Nanobody recognition of a core-binding domain from Xenorhabdus cabanillasii

The target is a core-binding (CB) domain-containing protein from Xenorhabdus cabanillasii, possibly represented here by a single domain. Its site is largely helical, mixing charged and polar side chains with leucines.

Target sequence: MRAAELERNGVSTQNDTEDLTVGDLLHKYLNDPDLGGKAGKTKKYVLNMLLDSDLSKLTLSELSVSHIIEYCKQRRSTGITPSTINHDVSYLTSVLKSAKPIYNIDYVSNPAYEARPLLIQMG

Starting nanobody (VHH): QVQLVESGGGLVQAGGSLRLACIASGRTSSIEAMAWFRQAPGKEREFVAAIYDGSRLNYYGESVKGRFTISRDNAKNTVYLQMNRLKPEDTAVYFCAASRSRRYTEQLGPSAAFWGQGTQVTVSS

Modelled complex:
Amino acid sequence: MRAAELERNGVSTQNDTEDLTVGDLLHKYLNDPDLGGKAGKTKKYVLNMLLDSDLSKLTLSELSVSHIIEYCKQRRSTGITPSTINHDVSYLTSVLKSAKPIYNIDYVSNPAYEARPLLIQMG
Amino acid sequence: QVQLVESGGGLVQAGGSLRLACIASGRTSSIEAMAWFRQAPGKEREFVAAIYDGSRLNYYGESVKGRFTISRDNAKNTVYLQMNRLKPEDTAVYFCAASRSRRYTEQLGPSAAFWGQGTQVTVSS
């Protein structure tokens, strides 16, 4: 239990998957007792910061590598190290990866994963 | 300052329905989420439902999924809770809450910045 119940809550809007937001997916993931519900304190903290960010208001189809990079630049300006930011982006990578196989959302892109080489290059 | 006023509570027989409303007034432009919580006598406050600005999905506590629906009318800054197939266990004071944060962990959260005074819902068997 209760991925199916979480999917059912999300499934009520499944046929509009291009309209689902990053925030919607983050909430589904955090609400999942087998995935986000089991996450450690640090991962939950990072995912909640993403919920508070402008990223969360973008639809999944709108989310791009440039949005990820801009978010990371903003995080870095607050003194967070590049290494910490790269780890934080890996948490978002995991969430985006769950969309199709776990929640049956027709979304297979992973801009957070694609952003990683650029983030490493930038420092 | 944000003020939240609930209405629509009352007495209803099991199996019945009620629709609660919560009207937000004041400086509402920075509210990112609105939610319903409930508290039965002698129990801790329990999350019922939440609606996030810009979101396509709404969120529900386990005990109310499939029976309750949260919705919003942005023109009036009003959030509704449609409660169907009510059970005696749904008896509680229902509180409206508003937050400037979209954080998930705050669904039970003390960082909900604003709370209404509550409306009583009583479900008789």

Numbering is sequential along each chain, with no antibody scheme applied. The binder's CDR2 loop faces target residues Asp19 to Lys28, while CDR3 reaches His27 to Asn31 and Asn48 to Lys57. Structures and outcomes are computed rather than measured, each effect coming from a comparison of predicted interfaces. Each trial modifies the baseline, the best binder so far, and only improvements are carried forward.

(1) The complex with the binder bearing p.Tyr52Glu/p.Tyr59Thr is likely far looser than with the baseline. Both CDR2 tyrosines rest against target His27, and Tyr59 hydrogen-bonds to the target's Asp24 backbone. The variant cannot be placed reliably. Lost aromatic packing may contribute, but the two effects are not separated.

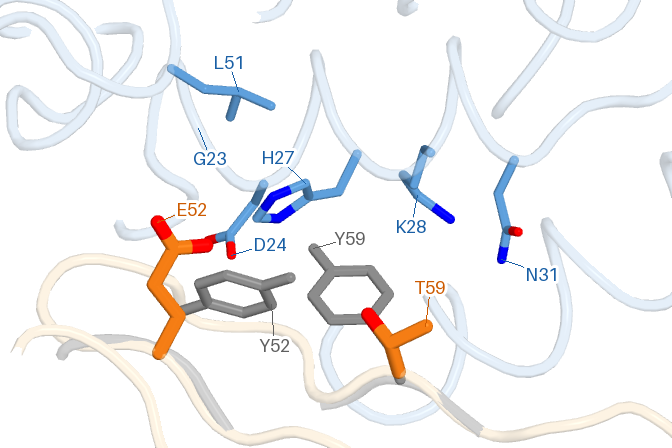
Binder p.Tyr52Glu/p.Tyr59Thr is overlaid on the baseline pose near target Asp24 and His27, with old side chains gray, new ones orange and target residues blue. The close-ups each come from a single predicted structure, whose polar contacts are dashed; the text follows the consensus of the predictions, so the two can differ.

(2) Should p.Arg102Ser be made, recognition is predicted to deteriorate. This CDR3 arginine lies against target Leu51 and Lys57, hydrogen-bonding to Ser56 and the Leu51 and Ser53 backbones. Serine yields no dependable pose and is probably too short to span this network.

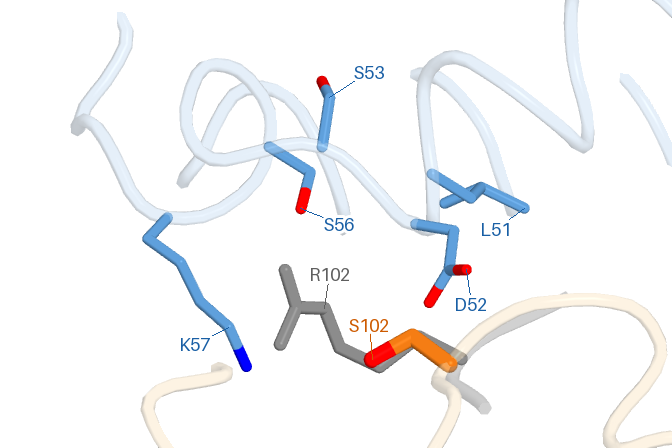
Binder p.Arg102Ser near target Leu51, Ser56 and Lys57.

(3) With p.Glu32Gln/p.Tyr59Thr in place, predicted binding rises, and both substitutions enter the baseline. CDR1 residue 32 gives up its salt bridge to target Lys57. Binder Thr59 loses the bond to target Asp24 but touches His27 and Asn31. The pose shifts, and the binder's Tyr60 backbone bonds to target Asn31, perhaps offsetting contacts lost in CDR3. Neither substitution can be credited alone.

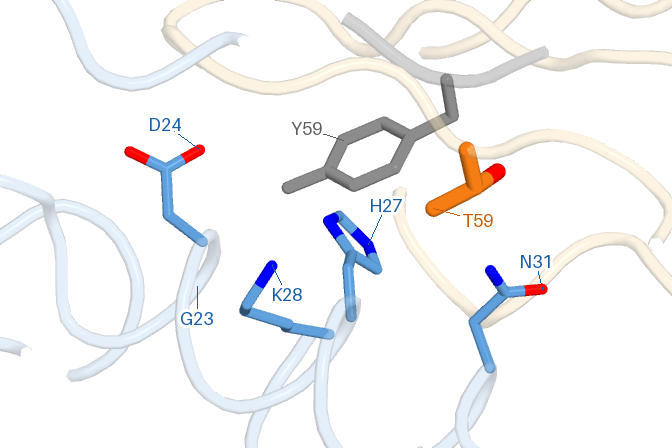
Binder p.Tyr59Thr near target Asp24, His27 and Asn31.

(4) The complex bearing p.Arg102His is likely much looser than the baseline complex. Binder Arg102 bonds to target Ser56 and, through its backbone, to His27. Histidine leaves the pose uncertain, plausibly because its short, mostly neutral ring cannot replace a long cationic donor.

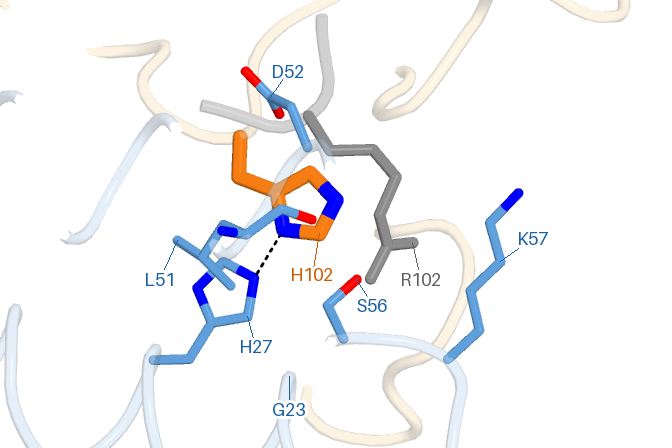
Binder p.Arg102His near target His27 and Ser56.

(5) Should p.Leu57Gln be made, recognition is expected to deteriorate sharply. This CDR2 leucine nestles against target Leu20, Asp24 and Lys28, its backbone bonding to Asp24. Glutamine gives no convincing complex, suggesting that this patch needs a nonpolar partner.

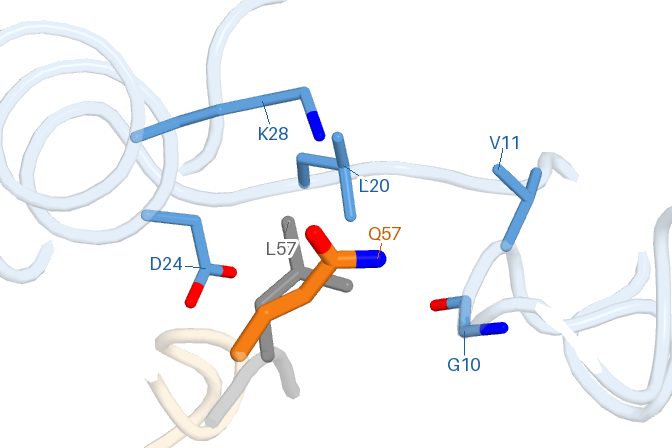
Binder p.Leu57Gln overlaid on the baseline pose near target Leu20, Asp24 and Lys28.

(6) With p.Arg103Ile/p.Tyr104Met in place, modelled binding falls steeply. In CDR3, Arg103 forms a salt bridge with target Asp52, while Tyr104 touches target Leu30 and bonds to Asn31. The hydrophobic replacements cannot reproduce those polar contacts, which may explain why no clear pose emerges.

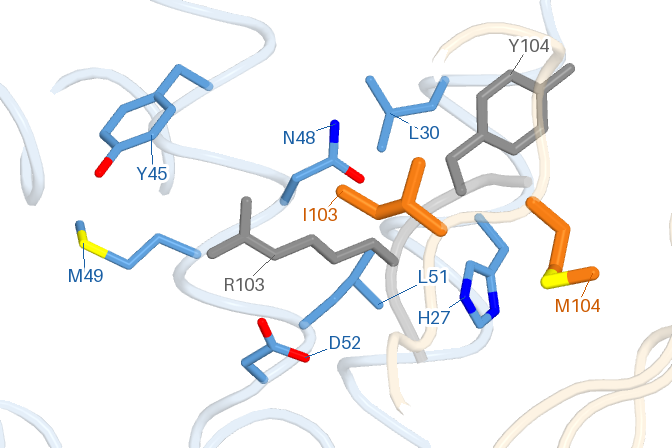
Binder p.Arg103Ile/p.Tyr104Met overlaid on the baseline pose near target Leu30, Asn48 and Asp52.

(7) The complex bearing p.Tyr52Trp/p.Arg56Thr is likely far looser. In the baseline, binder Tyr52 meets target His27, and binder Arg56 lies along target Asn15, Asp19 and Leu20. The variant's placement is unresolved. A bulkier ring, a shorter uncharged side chain, or both could be responsible.

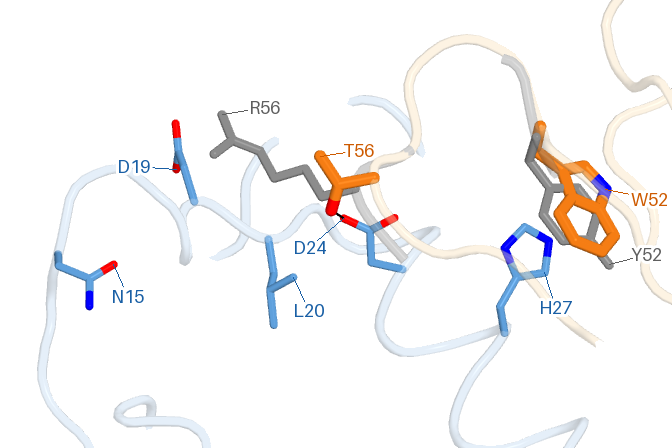
Binder p.Tyr52Trp/p.Arg56Thr near target Asp19, Leu20 and His27.

(8) Should p.Tyr104Asn/p.Pro110Glu be made, recognition is predicted to improve, and the pair is kept. Binder Asn104 preserves contacts with target Leu30, Asn31 and Asn48 and adds a hydrogen bond to His27. Glu110, also in CDR3, makes no lasting contact. Binder Asp53 gains a salt bridge to target Lys57, although binder Ser55 and Thr59 lose contacts. A compact amide may suit this polar patch, but its contribution is not isolated.

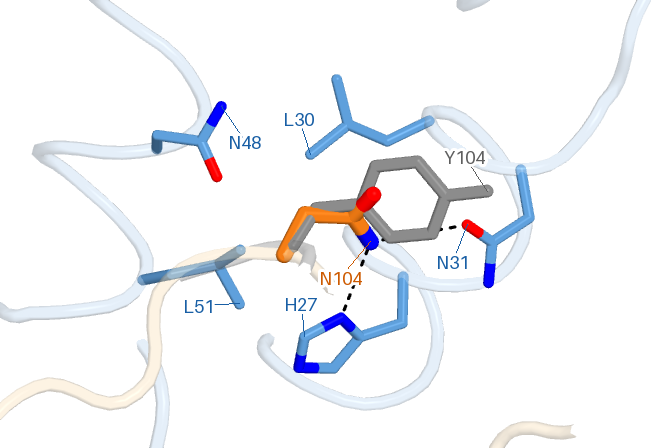
Binder p.Tyr104Asn near target His27, Asn31 and Asn48.

(9) With p.Ser55Gln/p.Leu57Ser in place, predicted binding falls greatly. In CDR2, Ser55 only grazes the target, whereas Leu57 covers target Leu20. No reliable pose results. Losing the leucine is the likelier cause given trial 5, though Gln55 may contribute.

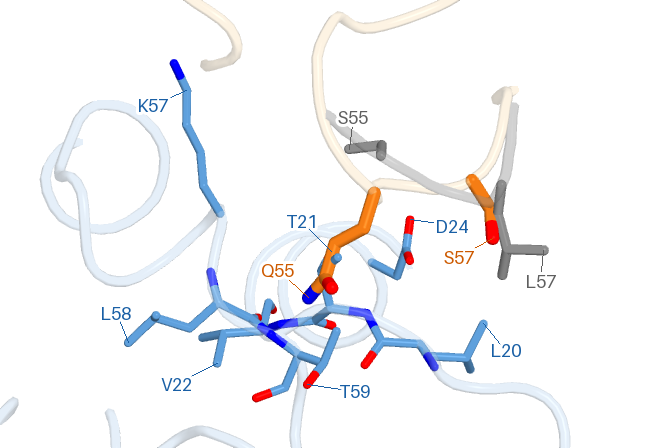
Binder p.Ser55Gln/p.Leu57Ser overlaid on the baseline pose near target Leu20, Thr21 and Asp24.

(10) The complex bearing p.Ala112Ile is likely tighter, and this binder becomes the baseline. Neither side chain at this CDR3 position consistently touches the target, so the effect is presumably indirect, perhaps through loop shape. Binder Gln32 and Asn104 gain hydrogen bonds to target Lys57 and Asn48, respectively. Binder Arg102 trades some bonds to the target backbone for packing against Leu51 and escapes the like charge of Lys57.

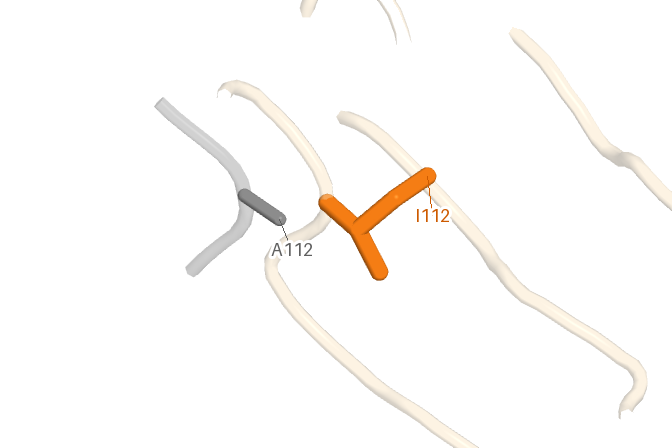
Binder p.Ala112Ile, with no target residue close enough to draw.

(11) Should p.Gln107Leu/p.Ser111Ala be made, recognition is expected to deteriorate. In CDR3, Gln107 hydrogen-bonds to target Asn48, whereas leucine touches target Leu30 instead. Residue 111 has no stable contact in either form. Binder Asn104 also loses its side-chain bond to Asn48, so the new packing apparently does not repay the lost polar contacts.

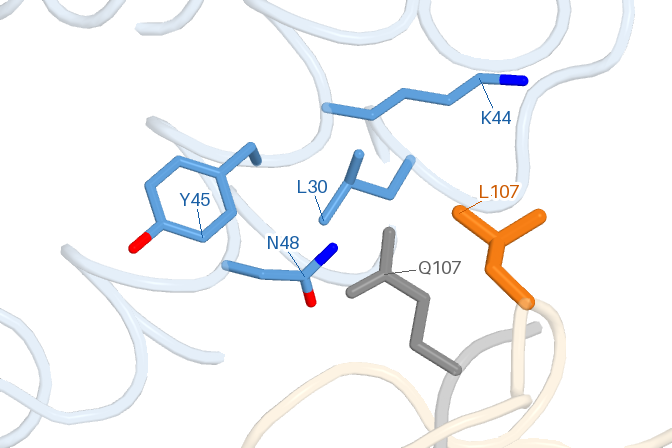
Binder p.Gln107Leu near target Leu30 and Asn48.

(12) With p.Gln107Leu/p.Ala113Asp in place, computed binding falls. Leucine stays against target Asn48 but cannot hydrogen-bond through its side chain, and CDR3 residue 113 remains off the interface. Binder Asn104 and Thr105 lose bonds to target Asn48 and Asn31, respectively, suggesting a wider disturbance of the loop.

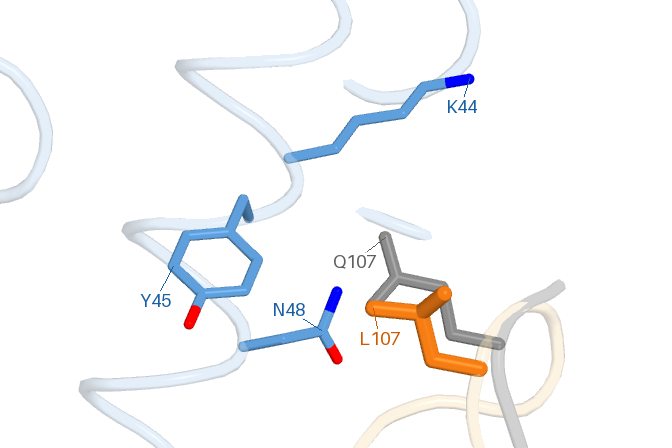
Binder p.Gln107Leu near target Lys44, Tyr45 and Asn48.

(13) The complex bearing p.Gln107Leu alone is likely far looser. Packing against target Asn48 persists, but the side-chain bonds from binder residues 107 and 104 to it disappear, with Asn104 turning to target His27. This points to the importance of the glutamine amide. The contacts do not explain why the paired substitutions cost less.

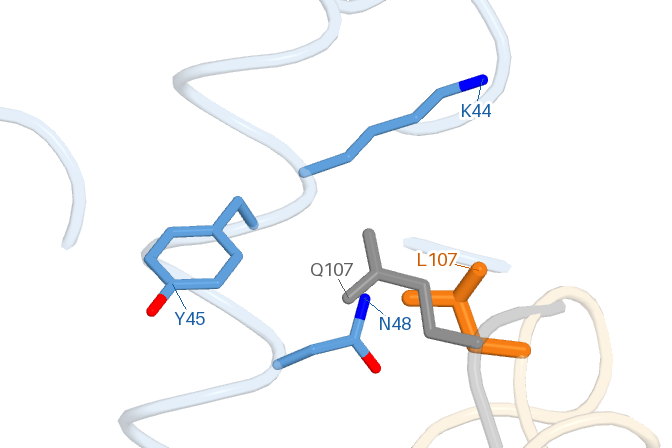
Binder p.Gln107Leu beside target Tyr45 and Asn48.

(14) Should p.Arg103Thr be made, recognition is predicted to deteriorate severely. Threonine still touches target Asn48, but the salt bridge to Asp52 is gone, as is binder Gln107's packing against Asn48. The charge pair thus appears to be a major anchor.

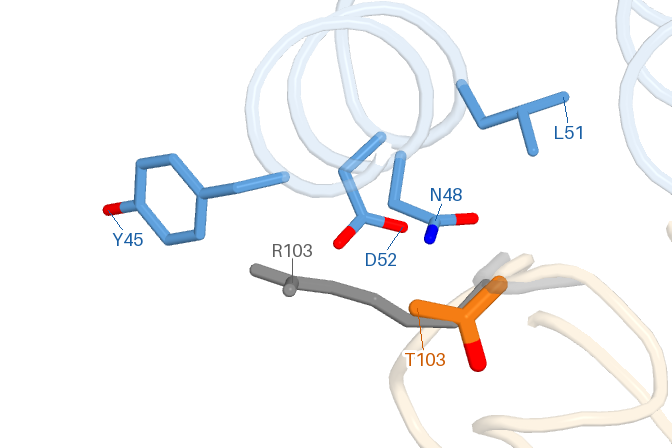
Binder p.Arg103Thr near target Asn48 and Asp52.

(15) With p.Ala113Asp in place, modelled binding falls. Neither residue engages the target steadily, yet binder Arg102 loses contacts with target His27 and Leu51, and the binder's Asn104 side chain switches from target Asn48 to His27. The added charge may unsettle CDR3.

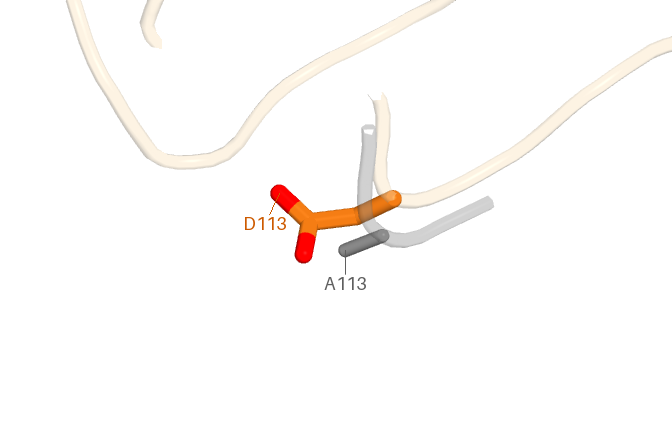
Binder p.Ala113Asp, with no target residue within drawing range.

(16) The complex bearing p.Ser55Thr/p.Arg102Gln is likely looser. Binder Thr55 gains packing against target Gly23 and Asp24. Binder Gln102 keeps the backbone-mediated bonds but loses the bond to target Ser56 and the packing against Leu51 and Lys57. Binder Asp53's salt bridge also goes. These losses seem to outweigh the added contact.

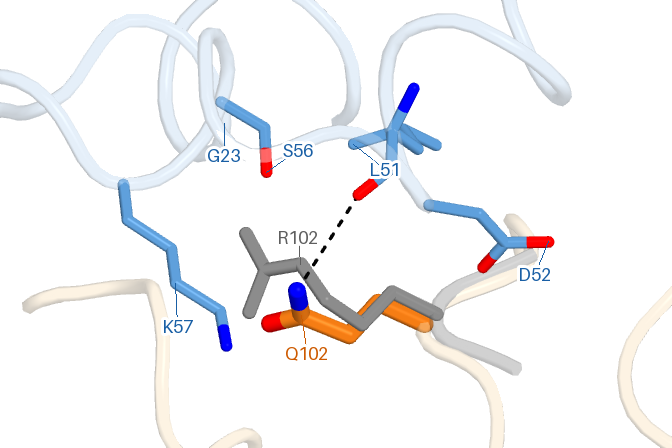
Binder p.Arg102Gln near target Leu51, Ser56 and Lys57.

(17) Should p.Thr59Tyr/p.Asn104Asp be made, recognition is expected to deteriorate greatly. The restored tyrosine meets target His27. Binder Asp104 retains contact with target Leu30 and Asn31 but loses the side-chain bond to Asn48. A carboxylate cannot donate hydrogen bonds as an amide does, a plausible cause, although the tyrosine may share responsibility.

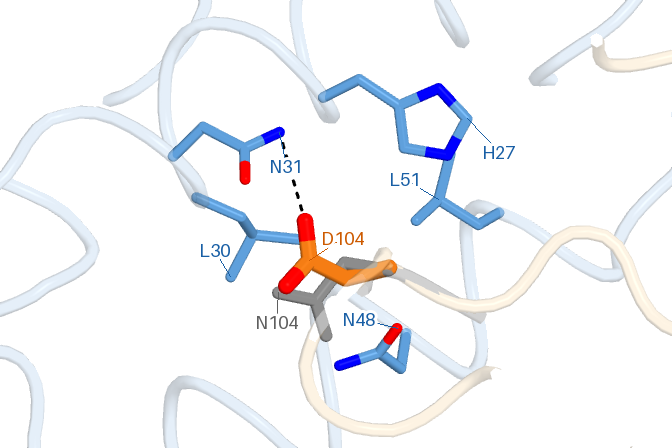
Binder p.Asn104Asp near target Leu30, Asn31 and Asn48.

The best design is that of trial 10, carrying p.Glu32Gln/p.Tyr59Thr/p.Tyr104Asn/p.Pro110Glu/p.Ala112Ile. It is predicted to bind far better than the starting nanobody, and its interface is modelled with confidence.

Final sequence: QVQLVESGGGLVQAGGSLRLACIASGRTSSIQAMAWFRQAPGKEREFVAAIYDGSRLNTYGESVKGRFTISRDNAKNTVYLQMNRLKPEDTAVYFCAASRSRRNTEQLGESIAFWGQGTQVTVSS

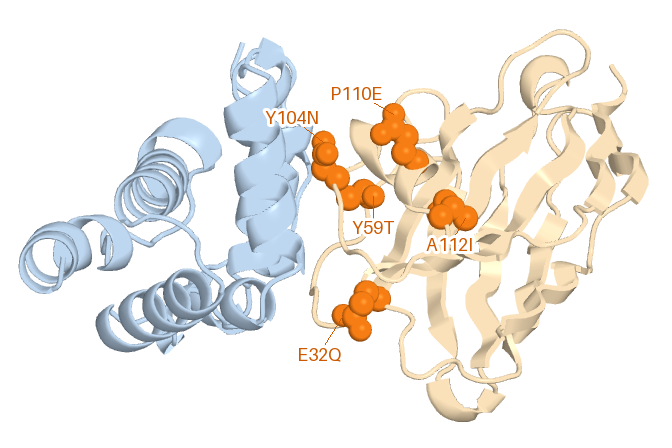
The whole final complex, with the target pale blue, the binder pale orange and side chains that differ from the start as orange spheres.

The predictions favor a binder whose CDR3 offers charged and polar partners to the target's helices. Binder Arg102 supplies the reach for target Leu51, Ser56 and Lys57, and Arg103 supplies a positive charge for target Asp52. Neutral amides at binder positions 104 and 107 hydrogen-bond to target Asn48, while Thr105 and Glu106, both untested, engage target Asn31 and Lys44. Isoleucine at binder position 112 appears to support the loop indirectly.

In CDR2, the predictions favor nonpolar Leu57 against target Leu20. They also support keeping binder Tyr52 against target His27 and binder Arg56 beside target Asp19, though only paired substitutions test these. Binder Gln32 and Asp53 share target Lys57 as a partner. The changes to avoid, on this computed evidence, are shortening either CDR3 arginine, making position 57 polar, placing leucine at 107, and introducing aspartate at 113 or, less certainly, at 104.